# Binding a thioesterase across helices, loops and a strand

Exposed backbone is a demanding thing to bind. Its amides and carbonyls give up water only for well-aligned hydrogen-bond partners, while nearby nonpolar patches and charges need side chains that fit without disturbing that alignment. This was the problem posed by a thioesterase domain-containing protein from Actinomycetes, the target of a 65-residue minibinder. None of these binders was made or assayed, so all structures and binding effects are predictions.

Target sequence: MTDAPTTGSDAMRMFFPGSPLIGTLGVEIIDLGEGSARLRMPFVDANTTIGPMVHGGAIAACIDLGIMAAAWAGESPVPEQLRGVTVSMSVNFIAPAMNDDIEIIGTRLRRGRKLSHCSVEIRTRSDDQLVATGSGVYQVG

Starting binder sequence: SDYTIDTITRSISADGKKERWMFILKGDDGNTIVILITIIRDDDGNIVDIDITIYKNVKALDYIQ

Folding the sequences together gives this model.
Amino acid sequence: MTDAPTTGSDAMRMFFPGSPLIGTLGVEIIDLGEGSARLRMPFVDANTTIGPMVHGGAIAACIDLGIMAAAWAGESPVPEQLRGVTVSMSVNFIAPAMNDDIEIIGTRLRRGRKLSHCSVEIRTRSDDQLVATGSGVYQVG
Amino acid sequence: SDYTIDTITRSISADGKKERWMFILKGDDGNTIVILITIIRDDDGNIVDIDITIYKNVKALDYIQ
């Protein structure tokens, strides 16, 4: 039994498990800080392109999720309306992720009135190798 | 207050082990209740855990994407 979320991190913990795409990909929240998030996507065959390589589309989704989580994690108090949307994002694919879990590290670089500018790094869990980078703008409220 | 179901979402993780449900209930007084259910299964498909979290008095829930 939990009262309504009062911070962006609490709102993210309420929403994240209920989002079907997130549930299908298996992405979990590992940590939420002030304007920071660490998420993890497990390696499963359904998220691969061919052989043991994690699909670029799944990596792009991870970047979108990192932007969202980092933007919400810095919100305090939670906005009167629990609403948010990705406004824009970019993805740079740097190296393949092979047969490894994906770490998603999001950082809010700047917050204006409603818009947060975020960056995301995608790294392999086992050896912390850079797989992709991304950036984006997220509207909270 | 009377509550009606506004939204039901469901997912099953790609490995088949985590099934998640979200129920959003809206009251005639404007209040919202959010119910999250996570069902965890083992390799044989047997339920080994169920987690239920209920958020009460959630106001002005709209959309998050």

In the starting model, the binder's sheet covered a helical patch that included the target's M14, P17, G18 and P20, with binder K18 and R20 forming salt bridges to target E28. Binder I54 and K56 hydrogen-bonded through their backbones to the target's N-terminus, and the binder's tail, residues 60 to 65, ran along target Q81 to T86. A script chose the mutations, applying each set to the best design so far.

## The face of the sheet

With K18F, R20H and Y55M, predicted affinity for the target fell sharply. No reliable bound structure emerged, so only the old contacts offered clues. Phenylalanine and a mostly neutral histidine would be poor substitutes for the cations facing target E28, and methionine removed a ring that had rested against target T2 and M14. Any of these could have mattered, and the starting design was retained.

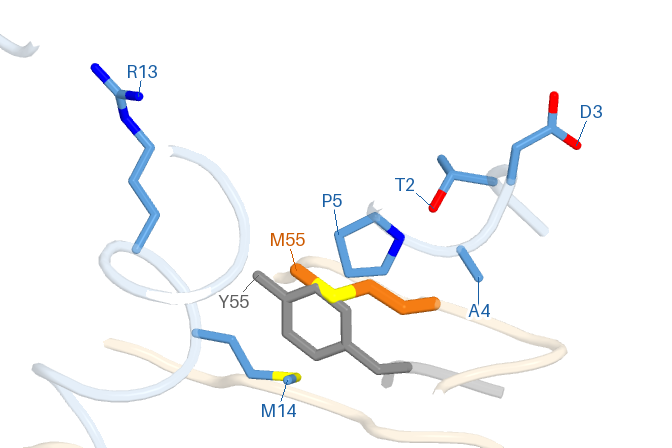
Binder mutation Y55M near target T2, P5, R13 and M14, with the old side chain in gray, the new one in orange and target residues in blue. The close-ups each come from a single predicted structure, whose polar contacts are dashed; the text counts only contacts that most of the models share.

The variant carrying K18E, M22L and Y63W had far lower predicted affinity than the starting design. It too could not be placed with confidence. Binder K18 had paired with target E28, so a glutamate there would be expected to turn attraction into repulsion. Binder M22 had lain against target G18, and binder Y63 against target R83, leaving changes of shape as other possible causes.

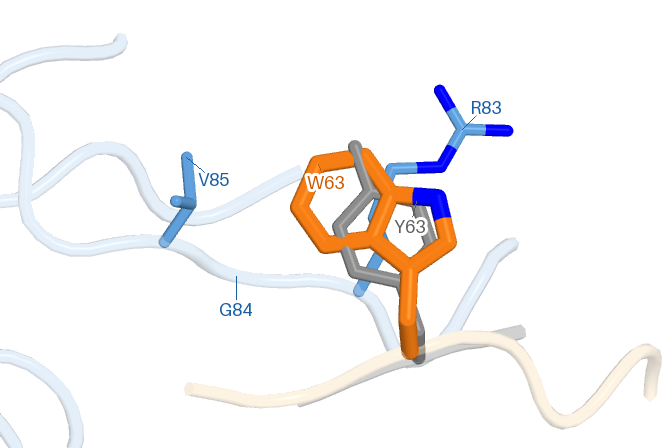
Binder mutation Y63W beside target R83, G84 and V85.

It seemed from the prediction that the S11V and M22L variant bound much less strongly than the starting design. Binder S11 had nestled against target P20 and G23, and binder M22 against target G18. Glycine lets a partner come right up to the backbone, where branched side chains may fit poorly, but the uncertain pose left this unconfirmed.

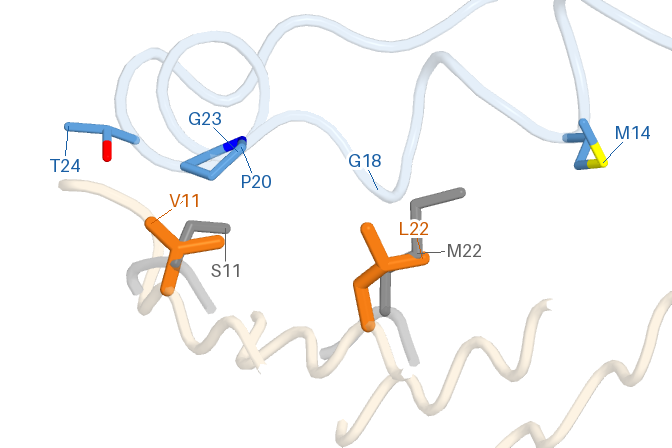
Binder mutations S11V and M22L near target G18, P20 and G23.

When it came to S11Y and M22F, predicted binding got worse. Rigid rings now occupied the positions facing target G18, P20 and G23, and again no dependable pose resulted. The loss was milder than with valine and leucine, so bulk alone did not explain how these positions behaved. The starting design remained in place.

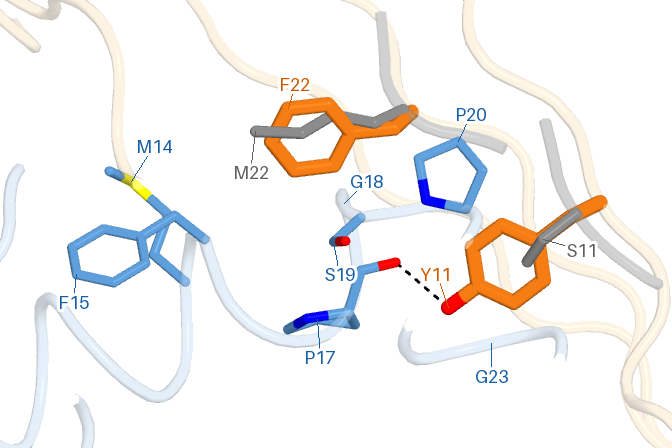
Binder mutations S11Y and M22F near target P17, G18, P20 and G23.

## The tail and the neighboring strands

The predicted binding call for A60S and D62G was a gain. Both tail positions kept their backbone hydrogen bonds to target L82. Yet binder residue 60 lost its packing against target Q81, residue 62 gave up its packing and salt bridge with target R83, and binder Y63 also drew away from R83. These losses did not explain the gain, although glycine's flexibility may have eased the backbone pairing. The variant became the best design so far.

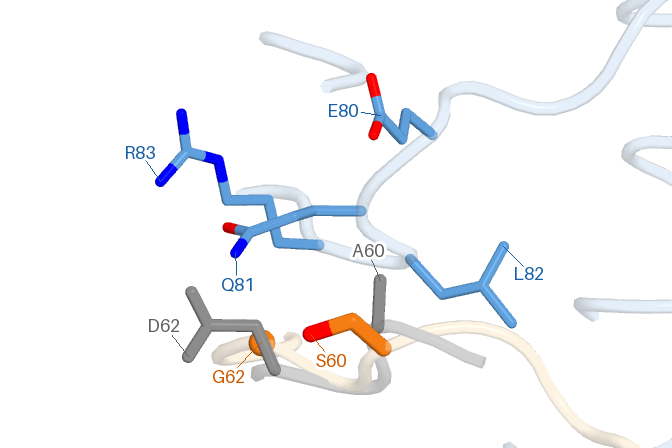
Binder mutations D62G and A60S along target E80, Q81, L82 and R83.

If I12L and R20K were made, the prediction said, binding would be essentially untouched. Leucine at binder position 12 only grazed target G23 and T24, as isoleucine had. Lysine at position 20 reproduced arginine's contact with target P17 and its salt bridge to target E28, as suits another long, positive side chain. Neither mutation was carried forward from this variant.

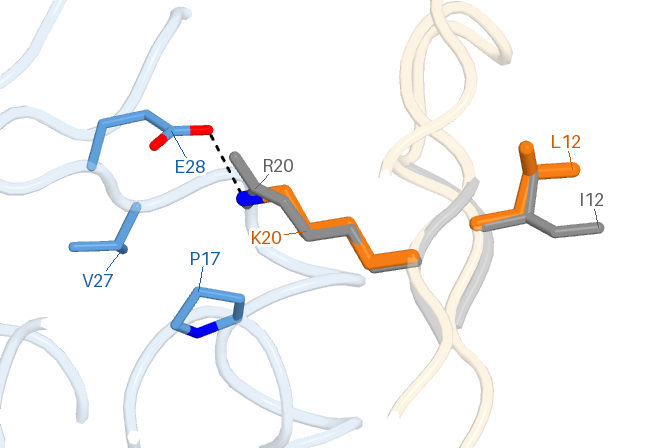
Binder mutations R20K and I12L, with target P17, V27 and E28 drawn.

With T53E and K56R, affinity was expected to stay put. Binder T53 had only brushed target T2, and the glutamate found no lasting partner. Arginine at binder position 56 kept the contact with target M1 and the backbone bonds to T2 and A4, and added a salt bridge to target D3. An exposed ion pair often barely repays the cost of shedding water, which may be why nothing was gained. The variant was set aside.

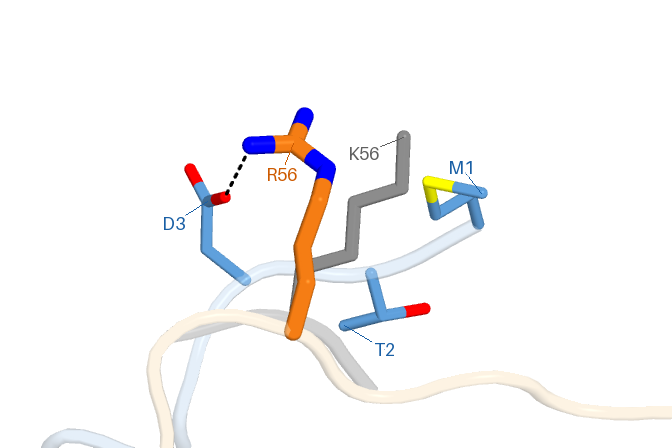
Binder mutation K56R beside target M1, T2 and D3.

The M22I and V58W variant had far lower predicted affinity than the best design so far. In that design, binder M22 touched target F15 and G18, and binder V58 touched target M14. Isoleucine branches close to the backbone and tryptophan is much larger than valine, so either might have disrupted the fit. No trustworthy pose was available to tell them apart.

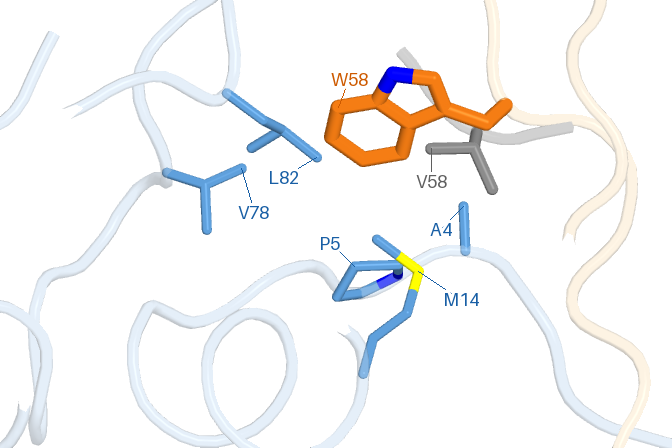
Binder mutation V58W near target A4, P5, M14 and L82, with the variant laid onto the earlier design's pose.

The R10Y and R20K variant seemed, in the calculation, to bind about as strongly as the best design so far. Binder position 10 stayed at the fringe of target P20, and binder K20 again preserved the contacts with target P17 and E28. Binder Y55 picked up a contact with target P5, without evident benefit, and the variant was not kept.

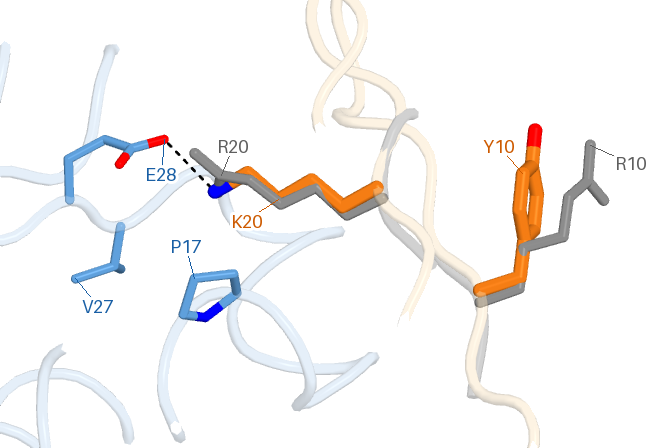
Binder mutations R20K and R10Y, with target P17, V27 and E28 drawn.

As for T7R, I12L and L61I, predicted binding got better. Binder position 7 had no persistent target contact before or after, and position 12 remained marginal. Binder L61 had touched target F15 and L82, whereas isoleucine touched only F15. The contacts offered no clear reason for the improvement, and no single mutation could be credited. All three entered the new best design so far.

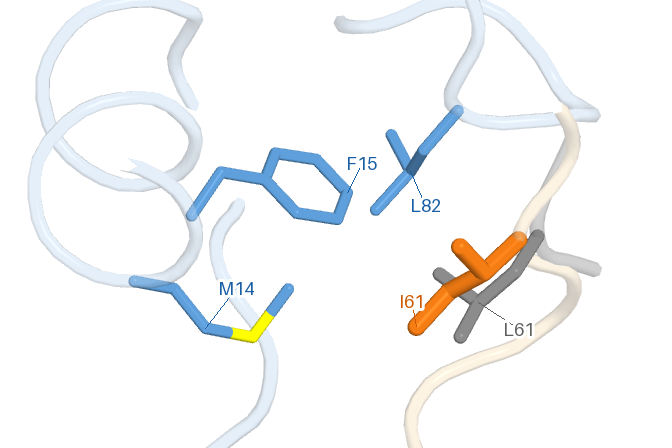
Binder mutation L61I near target M14, F15 and L82.

## Nonpolar contacts and the charges around them

The predicted binding call for I54V, I61K and G62D was a large loss. Binder V54 kept isoleucine's contacts with target M1 and T2, but K61 left target F15, whose ring offers little to replace the water around a charge. Binder D62 leaned on target R83 and no longer bonded to the backbone of target L82. Binder S60 also traded its bond to L82 for simple packing, and binder L36 lost target P17. The tail had probably slipped out of alignment.

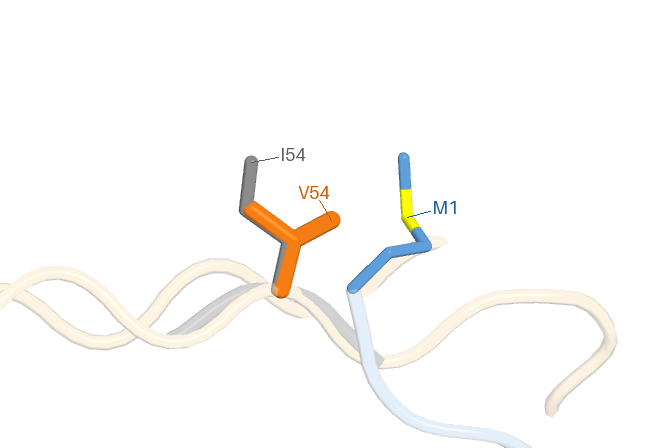
Binder mutation I54V beside target M1.

If S11A, K18E and M22Q were made, binding would probably be badly compromised. In the model, binder E18 sat close to target E28, like charge against like. Binder A11 kept target P20 but lost G23, while binder Q22 stayed against target G18 and hydrogen-bonded to the backbone of target M14. Elsewhere, binder K56 gained contact with target D3, but binder A14 lost its backbone bond to target T24 and binder L36 lost target P17. Repulsion may have helped dislodge the sheet.

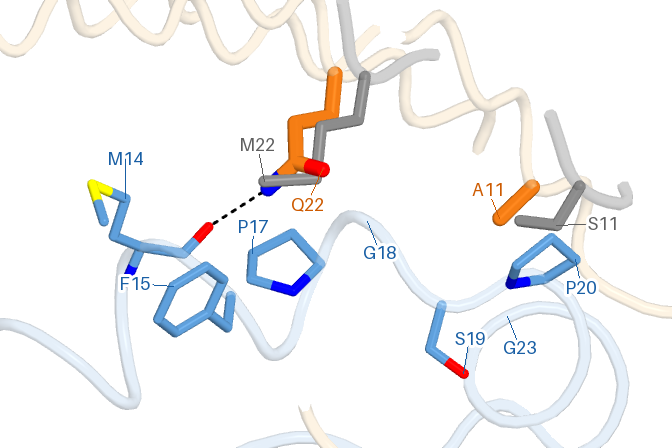
Binder mutations S11A and M22Q near target M14, G18, P20 and G23.

With R20K and T32L, predicted affinity increased. Binder K20 met target P17 and E28 just as arginine had, and position 32 stayed clear of the target with either side chain. Since R20K had appeared in two neutral variants, an indirect effect of T32L on the binder's third strand was plausible, though it was never isolated. Both mutations were carried into the new best design so far.

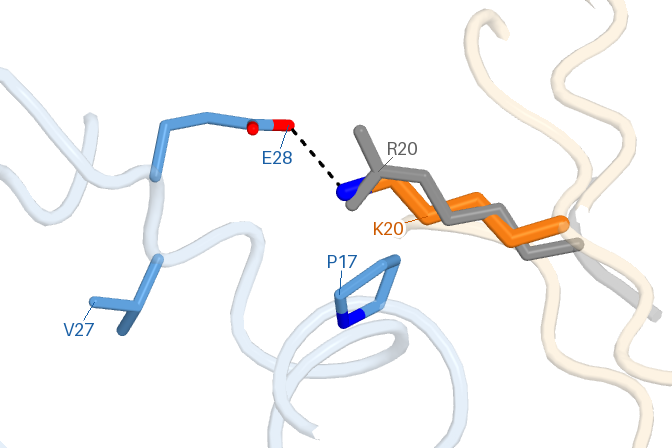
Binder mutation R20K beside target P17, V27 and E28.

The variant with A14L, V58T and I64R had far lower predicted affinity than the best design so far. Its placement was unreliable. Binder A14 had bonded to the backbone of target T24 and touched V44, where leucine might have been crowded. Threonine added polarity where binder V58 had met target A4, and arginine put a charge where binder I64 had lain against target F15 and the positive R83.

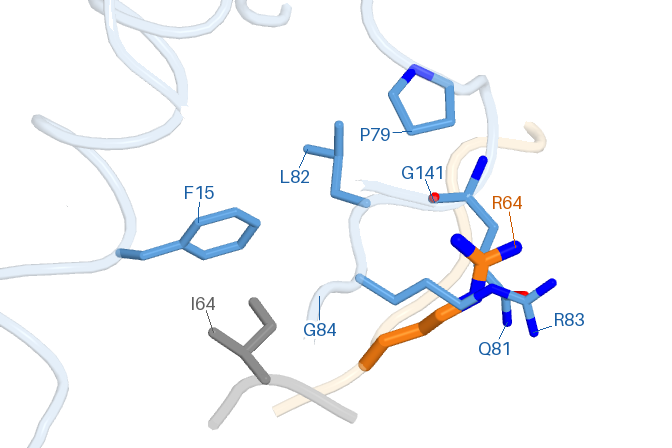
Binder mutation I64R near target F15, L82, R83 and G84, with the variant laid onto the earlier design's pose.

## The approach to the target's strand

It seemed from the prediction that the V58A, G62D and Y63D variant bound much less strongly than the best design so far. Alanine shortened the side chain that had reached target A4, and aspartates replaced residues whose backbones had bonded to target L82 and G84. Adjacent acids might have been expected to suit target R83, but no convincing complex formed. Aspartate's poor preference for extended backbone was one possible reason.

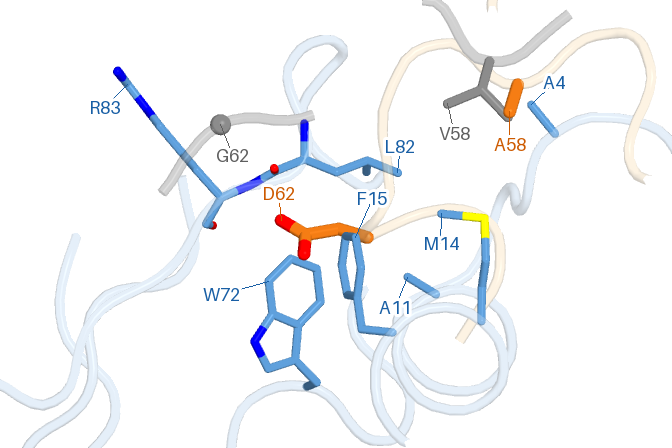
Binder mutations V58A and G62D near target A4, M14, L82 and R83, with the variant laid onto the earlier design's pose.

When it came to K18R and I54V, predicted binding stayed where it was. Binder R18 maintained the salt bridge to target E28, and binder V54 still touched target M1 and bonded to the backbone of T2. The variant was not adopted, but it suggested that the large loss with I54V, I61K and G62D had come from the tail mutations.

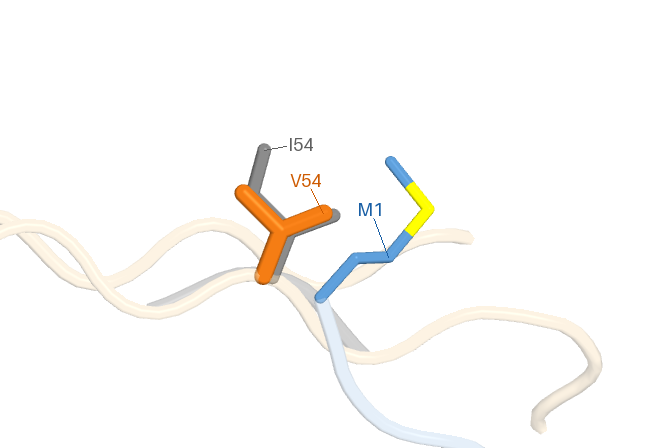
Binder mutation I54V next to target M1.

The predicted binding call for I61M and G62N was a loss. Binder M61 reached target M14 as well as F15, N62 added a hydrogen bond to target Q81 while keeping its backbone bond to L82, and binder I64 gained contact with L82. However, binder S60 lost its backbone bond to L82. The added side-chain contacts apparently did not make up for poorer backbone pairing.

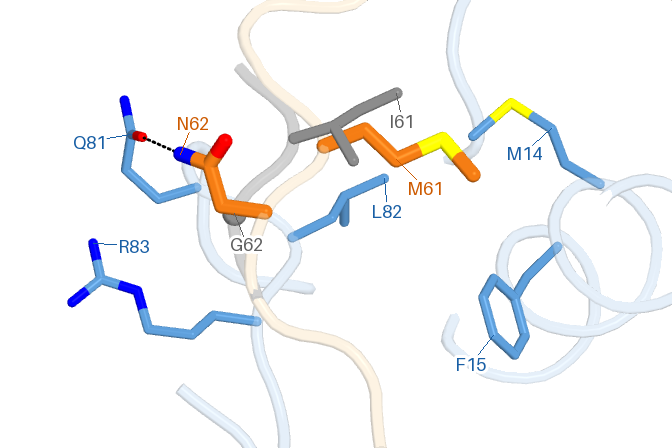
Binder mutations G62N and I61M near target M14, F15, Q81 and L82.

If T9Y, S11Y and Y55H were made, binding would probably be severely compromised. Binder T9 had hydrogen-bonded to the backbone of target G18 and, like binder S11, touched target P20. Tyrosines could hardly have reproduced that close fit, and histidine offered less nonpolar surface to target M14 than binder Y55 had. With the bound arrangement unresolved, these remained inferences.

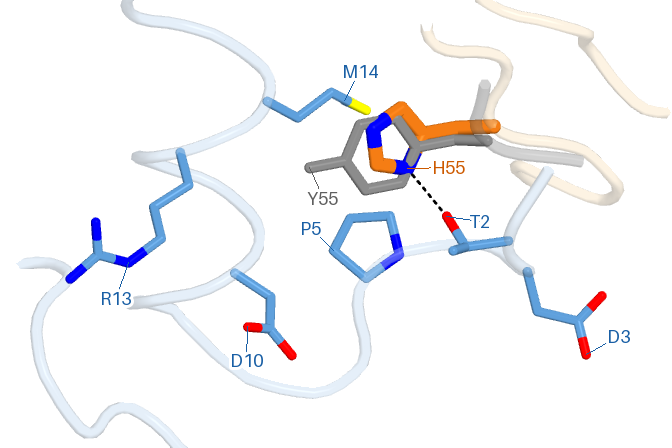
Binder mutation Y55H near target P5, D10, R13 and M14.

With L12N, K18S and I61E, predicted affinity dropped steeply. Binder N12 stayed peripheral, but S18 no longer engaged target E28. Binder E61 abandoned target F15 for a salt bridge with R83, and binder I64 gained contacts with target W72 and L82. Meanwhile binder S60 lost its hydrogen bond to target Q81, and both S60 and G62 lost their backbone bonds to target L82. The new ion pair may have pulled the tail out of position.

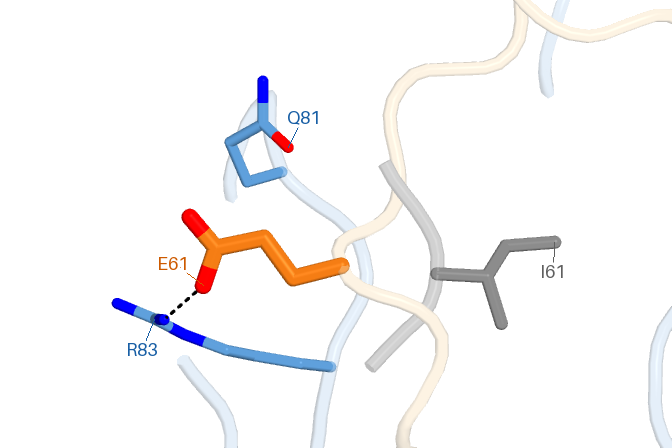
Binder mutation I61E near target Q81 and R83, with the old binder laid onto the new pose.

## The interface as a whole

The best design overall came from the R20K and T32L variant and also carried T7R, I12L, A60S, L61I and D62G. It was predicted to bind far better than the starting design, with a confidently modelled interface.

Final binder sequence: SDYTIDRITRSLSADGKKEKWMFILKGDDGNLIVILITIIRDDDGNIVDIDITIYKNVKSIGYIQ

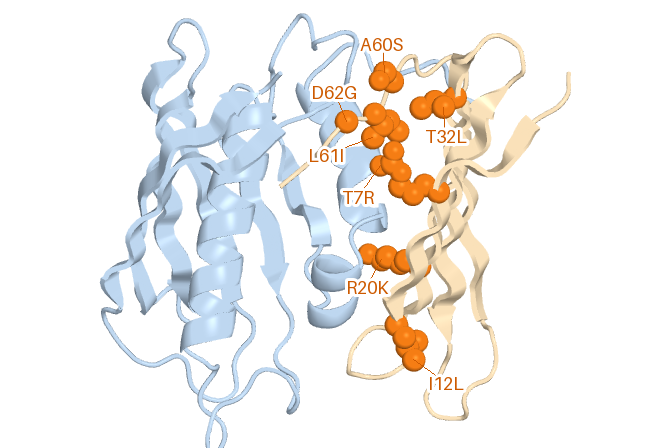
The final complex, with the target in pale blue, the binder in pale orange and the side chains that differ from the start as orange spheres.

Because mutations always came in groups, the preferences at individual positions remained inferences. The predictions favored a tail whose backbone paired with target L82, through binder S60 and G62, and with target G84, through binder Y63 and Q65. Nonpolar side chains at binder positions 61 and 64, both isoleucine in the final design, covered target F15. Variants with a charge at either position, or that traded G62 for aspartate or asparagine, fared worse.

On the sheet, the predictions favored lysine or arginine at binder positions 18 and 20, facing target E28, and the small T9, S11 and A14 against the target's G18 to T24 stretch. Every variant that replaced binder S11, M22, Y55 or V58 lost ground, which argued for keeping serine at 11, a flexible methionine over target G18, and nonpolar cover for target M14 and A4. Binder positions 54 and 56 held the target's N-terminus largely through backbone bonds and accepted conservative changes. The things to avoid, by these predictions, were an acid facing target E28, bulky rings against target G18 and P20, and new side-chain contacts gained at the expense of backbone pairing with target L82.